# Side-chain recognition between a minibinder and a bacterial ABM domain

The starting design was a 72-residue helical minibinder, modelled against a bacterial ABM domain-containing protein.

Target sequence: MNTQPIHVFAKWQVKPAHLETVLGLLPEVVHQSTSEKGNLFYQIHQDNADPNVLILFEGYTDETALQDHRDSHYFQNIVIAQIVPLLEKRELNLTTPMSL

Starting binder sequence: LKELFEKAFEIMLGLNAKDFLEALKIFERAYINFVDKVEDFDSKEFKDILEIYKKALKQEEYMKKLYKKENQ

Predicted structure:
């Protein structure tokens, strides 16, 4: 049984013309993500050097919780269907926190 | 890869409401995995596959209504 949390690091490079649109969609995404039983946190950071770059740091209790997030209606309809097409680039790293 | 998504959706349209909704789960996971690997969100391939995905989401709304009606 996997009892280790999954931490997600994502980098969204937003198309400059669409930054305000993407920013307007984020409050609902954060609200819905943090309302999920298996969500530990959902934090979005704007890069200090380039305001079009957003860094996401997300936590889920296990792989099942992460999959529930990816299966959710709001994730598919907001993130995948609306935000992603407005990005220049998207980087995604699924990680397990190390016990060091 | 567009052709795979087109053919899958075409086959799904021939299913009853229950089977369509079950198949859609697999379709959506395949699409999300494709999006995770996309490097160019302006490409014709991405835009074409996105449009197919949006059609599948619209069809889901219809099939959910039909499924509820069949199970009343």
């Amino acid at each position: 049984m996997n009892t280790q949390p999954i931490h997600v690091f994502a980098k969204w490079q937003v198309k400059p013309a669409h930054l305000e649109t993407v920013l307007g969609l984020l409050p609902e995404v954060v609200h819905q993500s943090t309302s999920e039983k298996g969500n530990l946190f959902y934090q979005i950071h704007q890069d200090n050097a380039d305001p079009n770059v957003l860094i996401l740091f997300e936590g889920y209790t296990d792989e099942t919780a992460l999959q529930d997030h990816r299966d959710s209606h709001y994730f598919q309809n907001i993130v995948i269907a609306q935000i992603v097409p407005l990005l220049e680039k998207r980087e995604l790293n699924l990680t397990t926190p190390m016990s060091l | 890869l567009k052709e795979l998504f087109e053919k899958a959706f075409e086959i799904m349209l021939g299913l009853n409401a229950k089977d369509f909704l079950e198949a859609l789960k697999i379709f959506e996971r395949a699409y999300i995995n494709f999006v995770d690997k996309v490097e160019d969100f302006d490409s014709k391939e991405f835009k074409d596959i996105l449009e197919i995905y949006k059609k599948a989401l619209k069809q889901e709304e219809y099939m959910k209504k039909l499924y509820k009606k069949e199970n009343q």

The binder presented its second and third helices and the loop between them. Its Tyr31, Ile32, Val35, Phe46, Leu50 and Tyr53 covered a largely nonpolar helical surface that included target Phe75, Ile80, Val84 and Pro85, while its Phe41 reached toward a neighboring strand. Salt bridges joined binder Arg29 to target Asp71, binder Asp36 to target Arg70 and Arg90, and binder Asp42 to target Lys15.

Structures and outcomes were computed rather than measured, with each mutation judged by how its predicted interface scored. Every variant was made from, and compared with, the best design up to that point, called the template.

## Phe41→Tyr

Phe41→Tyr came out about level in the prediction and was not retained. The phenylalanine lay against target Val84, Leu87, Lys89 and Arg90, and tyrosine kept these neighbors while also reaching Glu88. The site apparently accepted either ring and gained little from the hydroxyl.

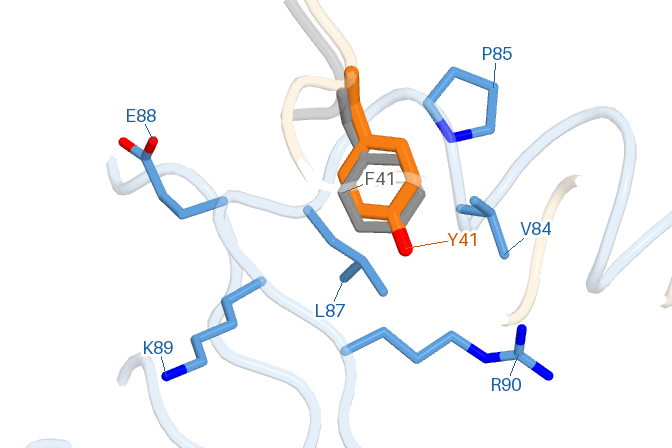
Binder Phe41→Tyr beside target Val84, Leu87, Glu88, Lys89 and Arg90, with the old side chain gray, the new one orange and target residues blue. Each close-up shows one of several predicted models, with close polar atoms joined by dashes; the description keeps to bonds found in a majority of the models.

## Glu39→Ala/Phe41→Leu/Leu57→Phe

The Glu39→Ala/Phe41→Leu/Leu57→Phe variant was inferior by the score. In the template, Glu39 only grazed target Glu88, and Leu57 only grazed target Gln76 and Asn77. Loss of the well-seated Phe41 ring was therefore a plausible cause, but the variant could not be placed reliably and the mutations were not separated.

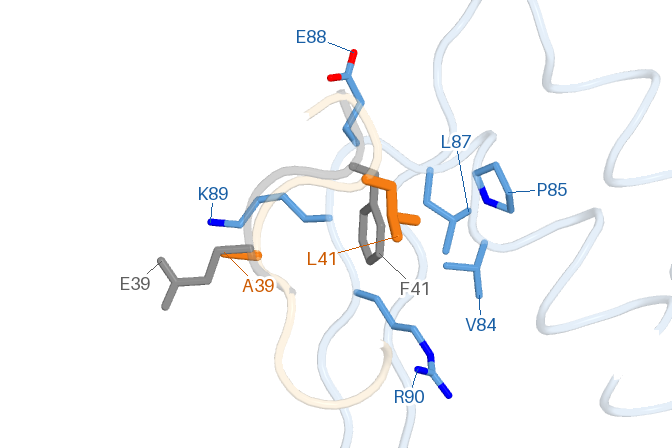
Phe41→Leu and Glu39→Ala, overlaid on the template's pose, near target Val84, Leu87, Glu88 and Arg90.

## Tyr53→Trp

Tyr53→Trp was predicted to bind worse. The tyrosine, in the third helix, had hydrogen-bonded to target Gln76 and rested on Ile80. No dependable arrangement emerged for tryptophan, whose larger ring system may have been difficult to fit against the target helix.

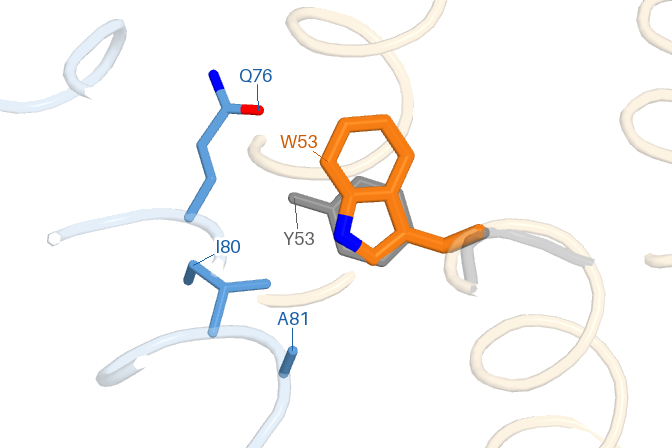
Tyr53→Trp, superimposed on the template's pose, with target Gln76, Ile80 and Ala81.

## Phe41→Ile/Asp42→Ala/Tyr53→Asn

Together, Phe41→Ile/Asp42→Ala/Tyr53→Asn came out behind in the prediction. The mutations removed the loop's aromatic ring, the charge that paired with target Lys15, and a ring that covered target Ile80. Any of these losses could have mattered, and the modelled complex was too uncertain to distinguish them.

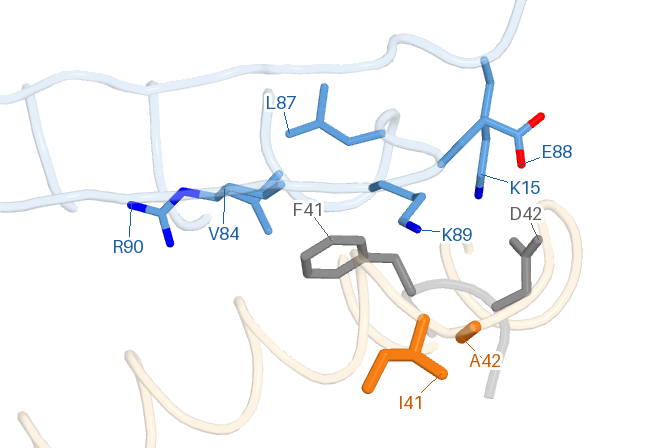
Phe41→Ile and Asp42→Ala, laid onto the template's pose, near target Lys15, Val84, Leu87 and Arg90.

## Leu57→Tyr

Leu57→Tyr was expected to hurt binding. Leucine made only glancing contact with target Gln76 and Asn77, and the variant had no trustworthy placement. The contacts did not explain this result.

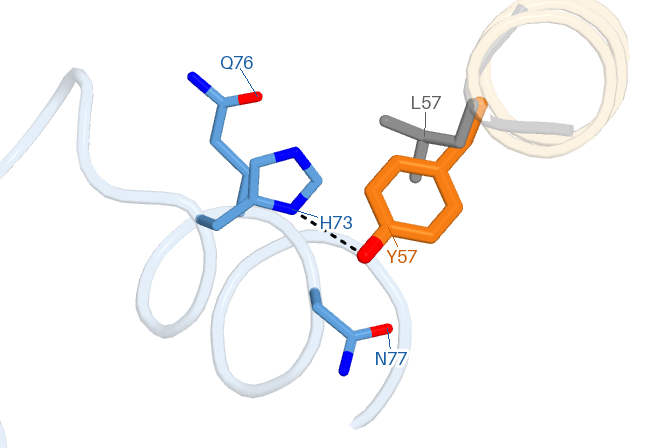
Leu57→Tyr beside target His73, Gln76 and Asn77.

## Phe46→Val

With Phe46→Val the design was inferior by the score, so the starting sequence remained the template. Phe46 had leaned on target Pro85, a common pairing in which an aromatic face meets the proline ring. The shorter valine probably could not span that distance, although its position was uncertain.

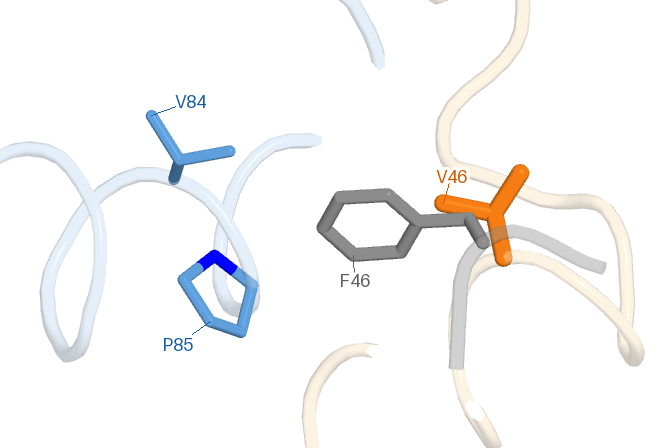
Phe46→Val opposite target Val84 and Pro85.

## Leu50→His

Leu50→His came out far ahead in the prediction and became the template. Leucine had simply touched target Pro85. Histidine preserved that contact, lay against target Ala81 and formed a hydrogen bond to its backbone, while binder Val35 lost contact with target Ile80. An imidazole combines a flat packing surface with polar nitrogens, which probably suited a site where an accessible backbone group adjoined nonpolar side chains.

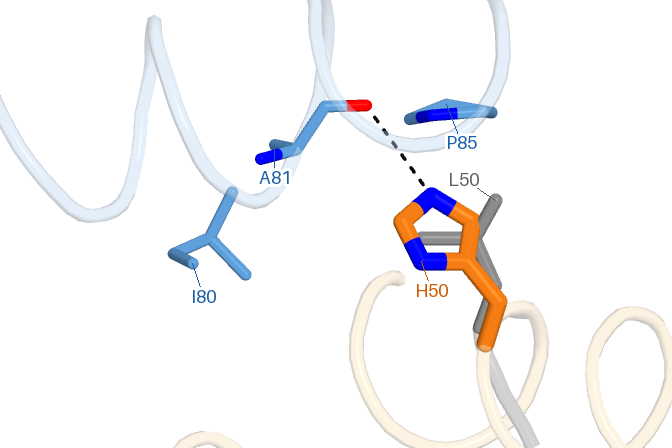
Leu50→His with target Ile80, Ala81 and Pro85.

## Phe41→Ile

Made alone on the His50 template, Phe41→Ile was predicted to bind far worse. The ring had spanned target Val84, Leu87, Lys89 and Arg90, and without it the binder found no convincing position. Since tyrosine had been tolerated, the site seemed to require the reach and flatness of an aromatic ring, beyond hydrophobicity alone.

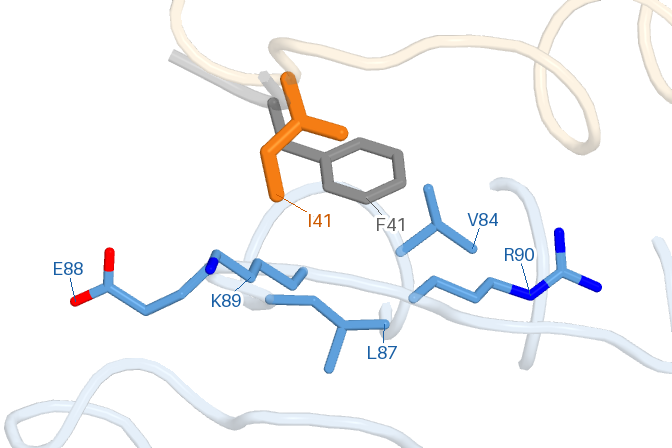
Phe41→Ile, overlaid on the template's pose, among target Val84, Leu87, Lys89 and Arg90.

## Tyr53→Phe

Tyr53→Phe was superior by the score and was carried forward. In the His50 template, tyrosine hydrogen-bonded to the side chain and backbone of target Gln76 and covered Ile80 and Ala81. Phenylalanine gave up the hydrogen bonds but kept the packing. A hydroxyl must shed water to enter an interface, and its bonds here may not have repaid that cost. Taken with the tryptophan result, this suggested a preference for a compact, nonpolar ring.

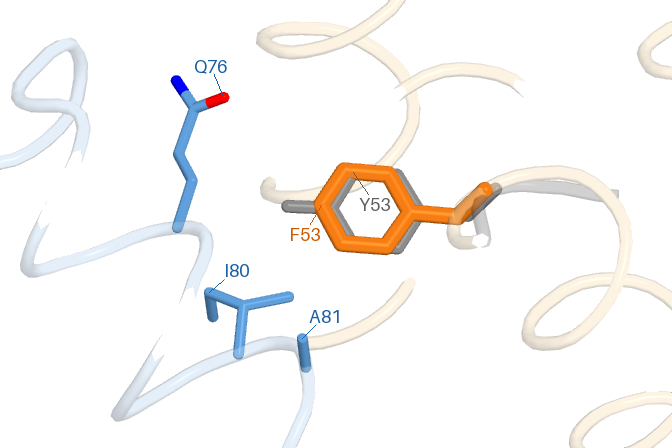
Tyr53→Phe against target Gln76, Ile80 and Ala81.

## Glu28→Ser/Lys37→Met/Glu60→Asn

The Glu28→Ser/Lys37→Met/Glu60→Asn variant was predicted to bind better, and all three mutations entered the template. Serine kept a hydrogen bond to target Gln76 without the packing that glutamate had supplied. Binder position 37 had no persistent partner before or after, and position 60 lost a faint contact with target His73. These contacts offered no clear explanation, and no single mutation could be credited.

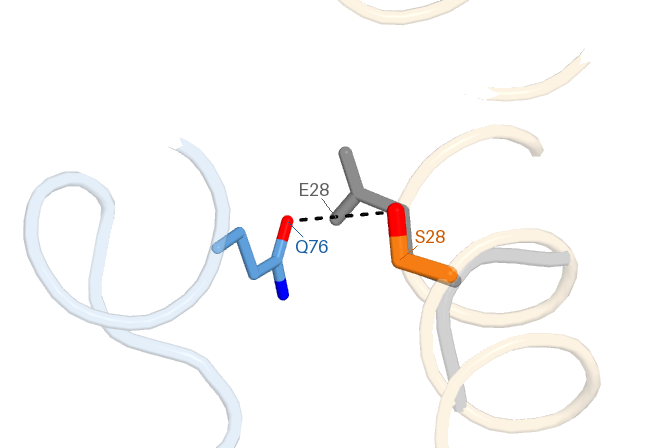
Glu28→Ser next to target Gln76.

## Phe41→Ala

Phe41→Ala fell far behind in the prediction. Alanine merely brushed target Val84 and Leu87 and no longer reached Lys89 or Arg90. Elsewhere, binder Phe46 left target Pro85, and a template hydrogen bond between binder Asn33 and target Arg70 disappeared. The spread of these losses suggested that the ring helped to seat both flanking helices.

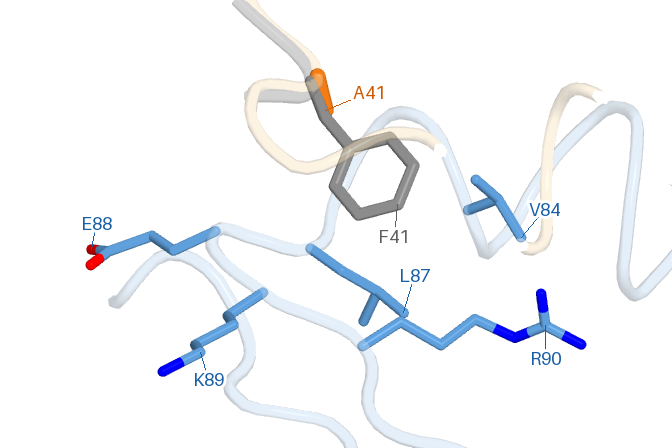
Phe41→Ala with target Val84, Leu87, Lys89 and Arg90.

## Asp36→Tyr

By the score, Asp36→Tyr was far inferior. Aspartate had formed salt bridges with target Arg70 and Arg90. Tyrosine lay against those arginines and Leu92 and hydrogen-bonded to Arg70, but carried no charge. Binder Ile32 and Asn33 also lost their hold on target Arg70, and binder Val35 lost the contact it had regained with target Ile80. Added packing seemed a poor substitute for charge pairing.

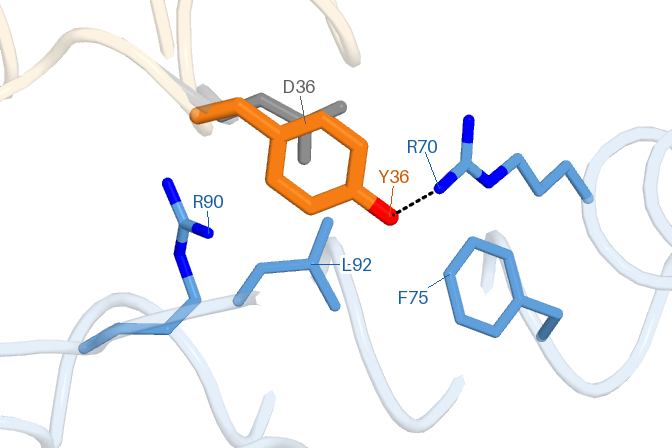
Asp36→Tyr among target Arg70, Phe75, Arg90 and Leu92.

## Asp36→Trp

Asp36→Trp was expected to hurt binding greatly. It put a bulky, neutral indole in place of the carboxylate that had engaged target Arg70 and Arg90. No reliable complex was obtained, but the outcome was consistent with a need for a small acidic residue.

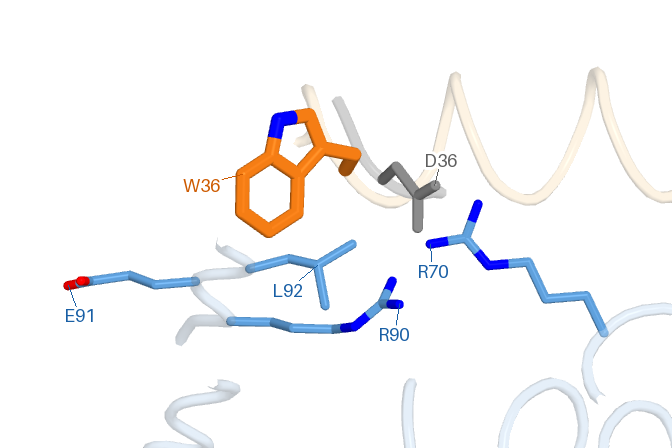
Asp36→Trp near target Arg70, Arg90, Glu91 and Leu92.

## Tyr31→Ile

The prediction put Tyr31→Ile far behind the template. Tyrosine had rested on target Ile80, and the variant's docking was unresolved. A shorter, β-branched side chain may have failed to reach that surface or may have disturbed the binder's own helix packing.

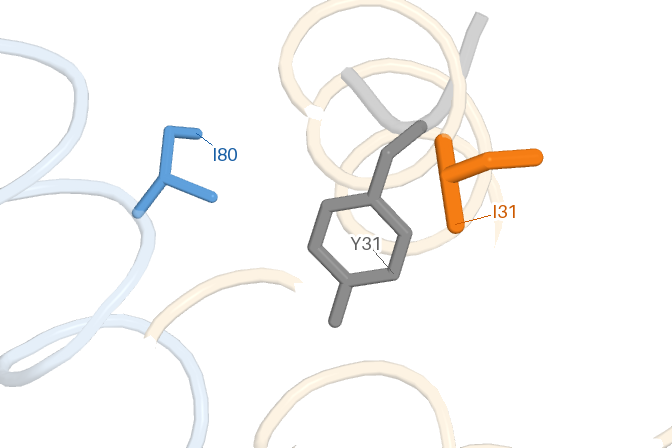
Tyr31→Ile, superimposed on the template's pose, beside target Ile80.

## Ser28→His/Tyr31→Arg/His50→Tyr

Ser28→His/Tyr31→Arg/His50→Tyr was predicted to bind far worse. It replaced a hydrogen-bonding partner of target Gln76, introduced a charge where a ring had met target Ile80, and removed the imidazole that bonded to the backbone of target Ala81. With simultaneous changes and no credible bound geometry, the loss could not be apportioned.

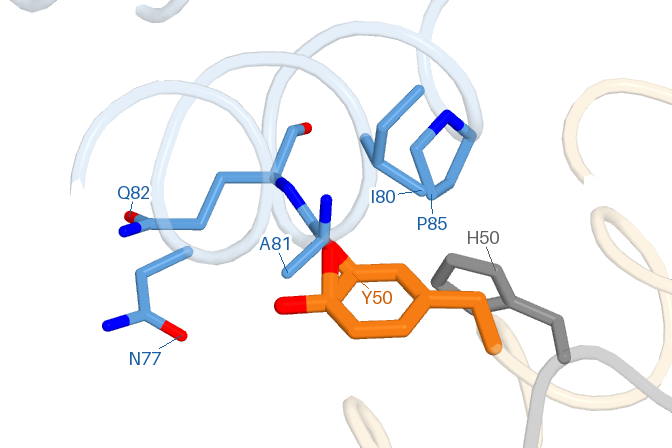
His50→Tyr with target Asn77, Ile80, Ala81, Gln82 and Pro85.

## Ile32→Leu

Ile32→Leu proved far inferior by the score. Isoleucine fitted among target Arg70, Phe75, Gln76 and Ile80, and leucine retained all but Gln76. Along the same helix, binder Ser28 and Asn33 lost their hydrogen bonds to target Gln76 and Arg70, respectively, and binder Val35 parted from target Ile80. Because the residues are isomers, the position of the branch probably governed how closely the helix could settle.

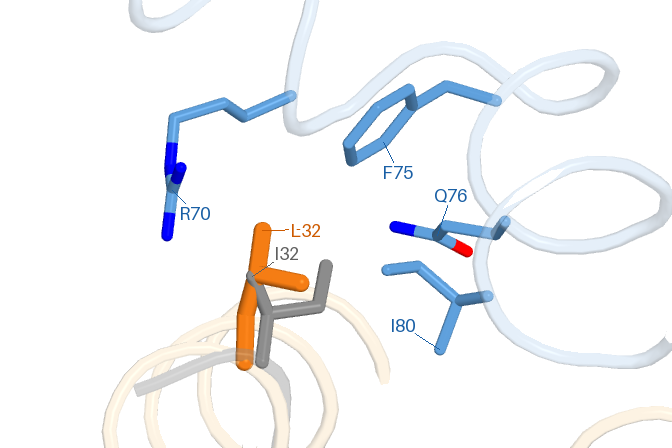
Ile32→Leu surrounded by target Arg70, Phe75, Gln76 and Ile80.

## Asp36→Glu

Asp36→Glu came out behind in the prediction. Glutamate kept the salt bridge to target Arg70 and touched Leu92, but no longer paired with Arg90. The links from binder Asn33 to target Arg70 and from binder Val35 to target Ile80 were also lost. The penalty was smaller than for the aromatic replacements, suggesting that charge and chain length both contributed.

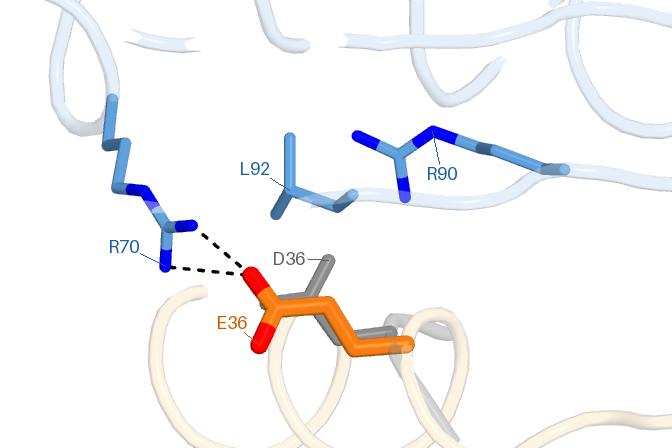
Asp36→Glu with target Arg70, Arg90 and Leu92.

## Leu24→Tyr

Leu24→Tyr was expected to help binding and was retained. Leucine had made no lasting contact with the target, whereas the longer tyrosine formed a hydrogen bond to target Gln76. Binder Glu61 also came to rest on target His73, although binder Val35 drew away from target Ile80. The gain plausibly came from extending the edge of the interface to an accessible amide.

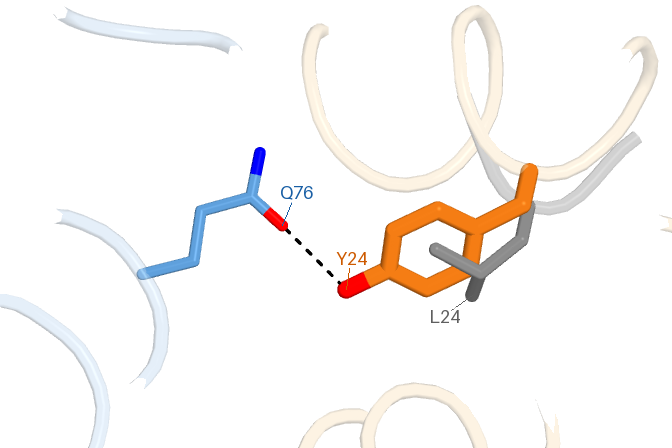
Leu24→Tyr beside target Gln76.

## The final design and what the target favors

The Leu24→Tyr variant was the best overall and stood far ahead of the starting design in the prediction, with a confidently modelled interface. It carried Leu24→Tyr/Glu28→Ser/Lys37→Met/Leu50→His/Tyr53→Phe/Glu60→Asn.

Final binder sequence: LKELFEKAFEIMLGLNAKDFLEAYKIFSRAYINFVDMVEDFDSKEFKDIHEIFKKALKQNEYMKKLYKKENQ

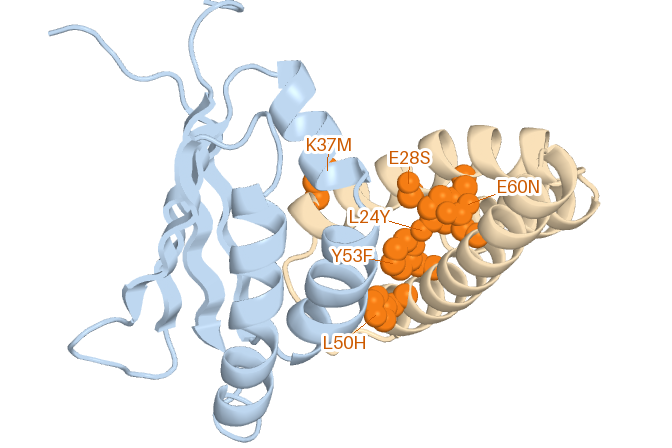
The whole final complex, with the target pale blue, the binder pale orange and side chains that differ from the start shown as orange spheres.

The predictions favored a closely fitted nonpolar center. On the binder, this meant β-branched Ile32 against target Phe75 and Ile80, the rings of Tyr31 and Phe53 on target Ile80, and Phe46 over target Val84 and Pro85. Binder position 41 called for phenylalanine or tyrosine to span the surface from target Val84 to Arg90.

Around that center, they favored polar groups of suitable reach: binder Asp36 between target Arg70 and Arg90, binder His50 at the backbone of target Ala81, and binder Tyr24 joining Ser28 at target Gln76. The salt bridges of binder Arg29 and Asp42 persisted, though neither was tested alone.

The changes to avoid, by these predictions, were aliphatic replacements for the rings at binder positions 31, 41 and 46, tryptophan at 53, tyrosine at 57 and aromatic residues at 36. Even leucine for Ile32 and glutamate for Asp36 were disfavored, suggesting that this surface distinguished side-chain shape and length as well as chemical class.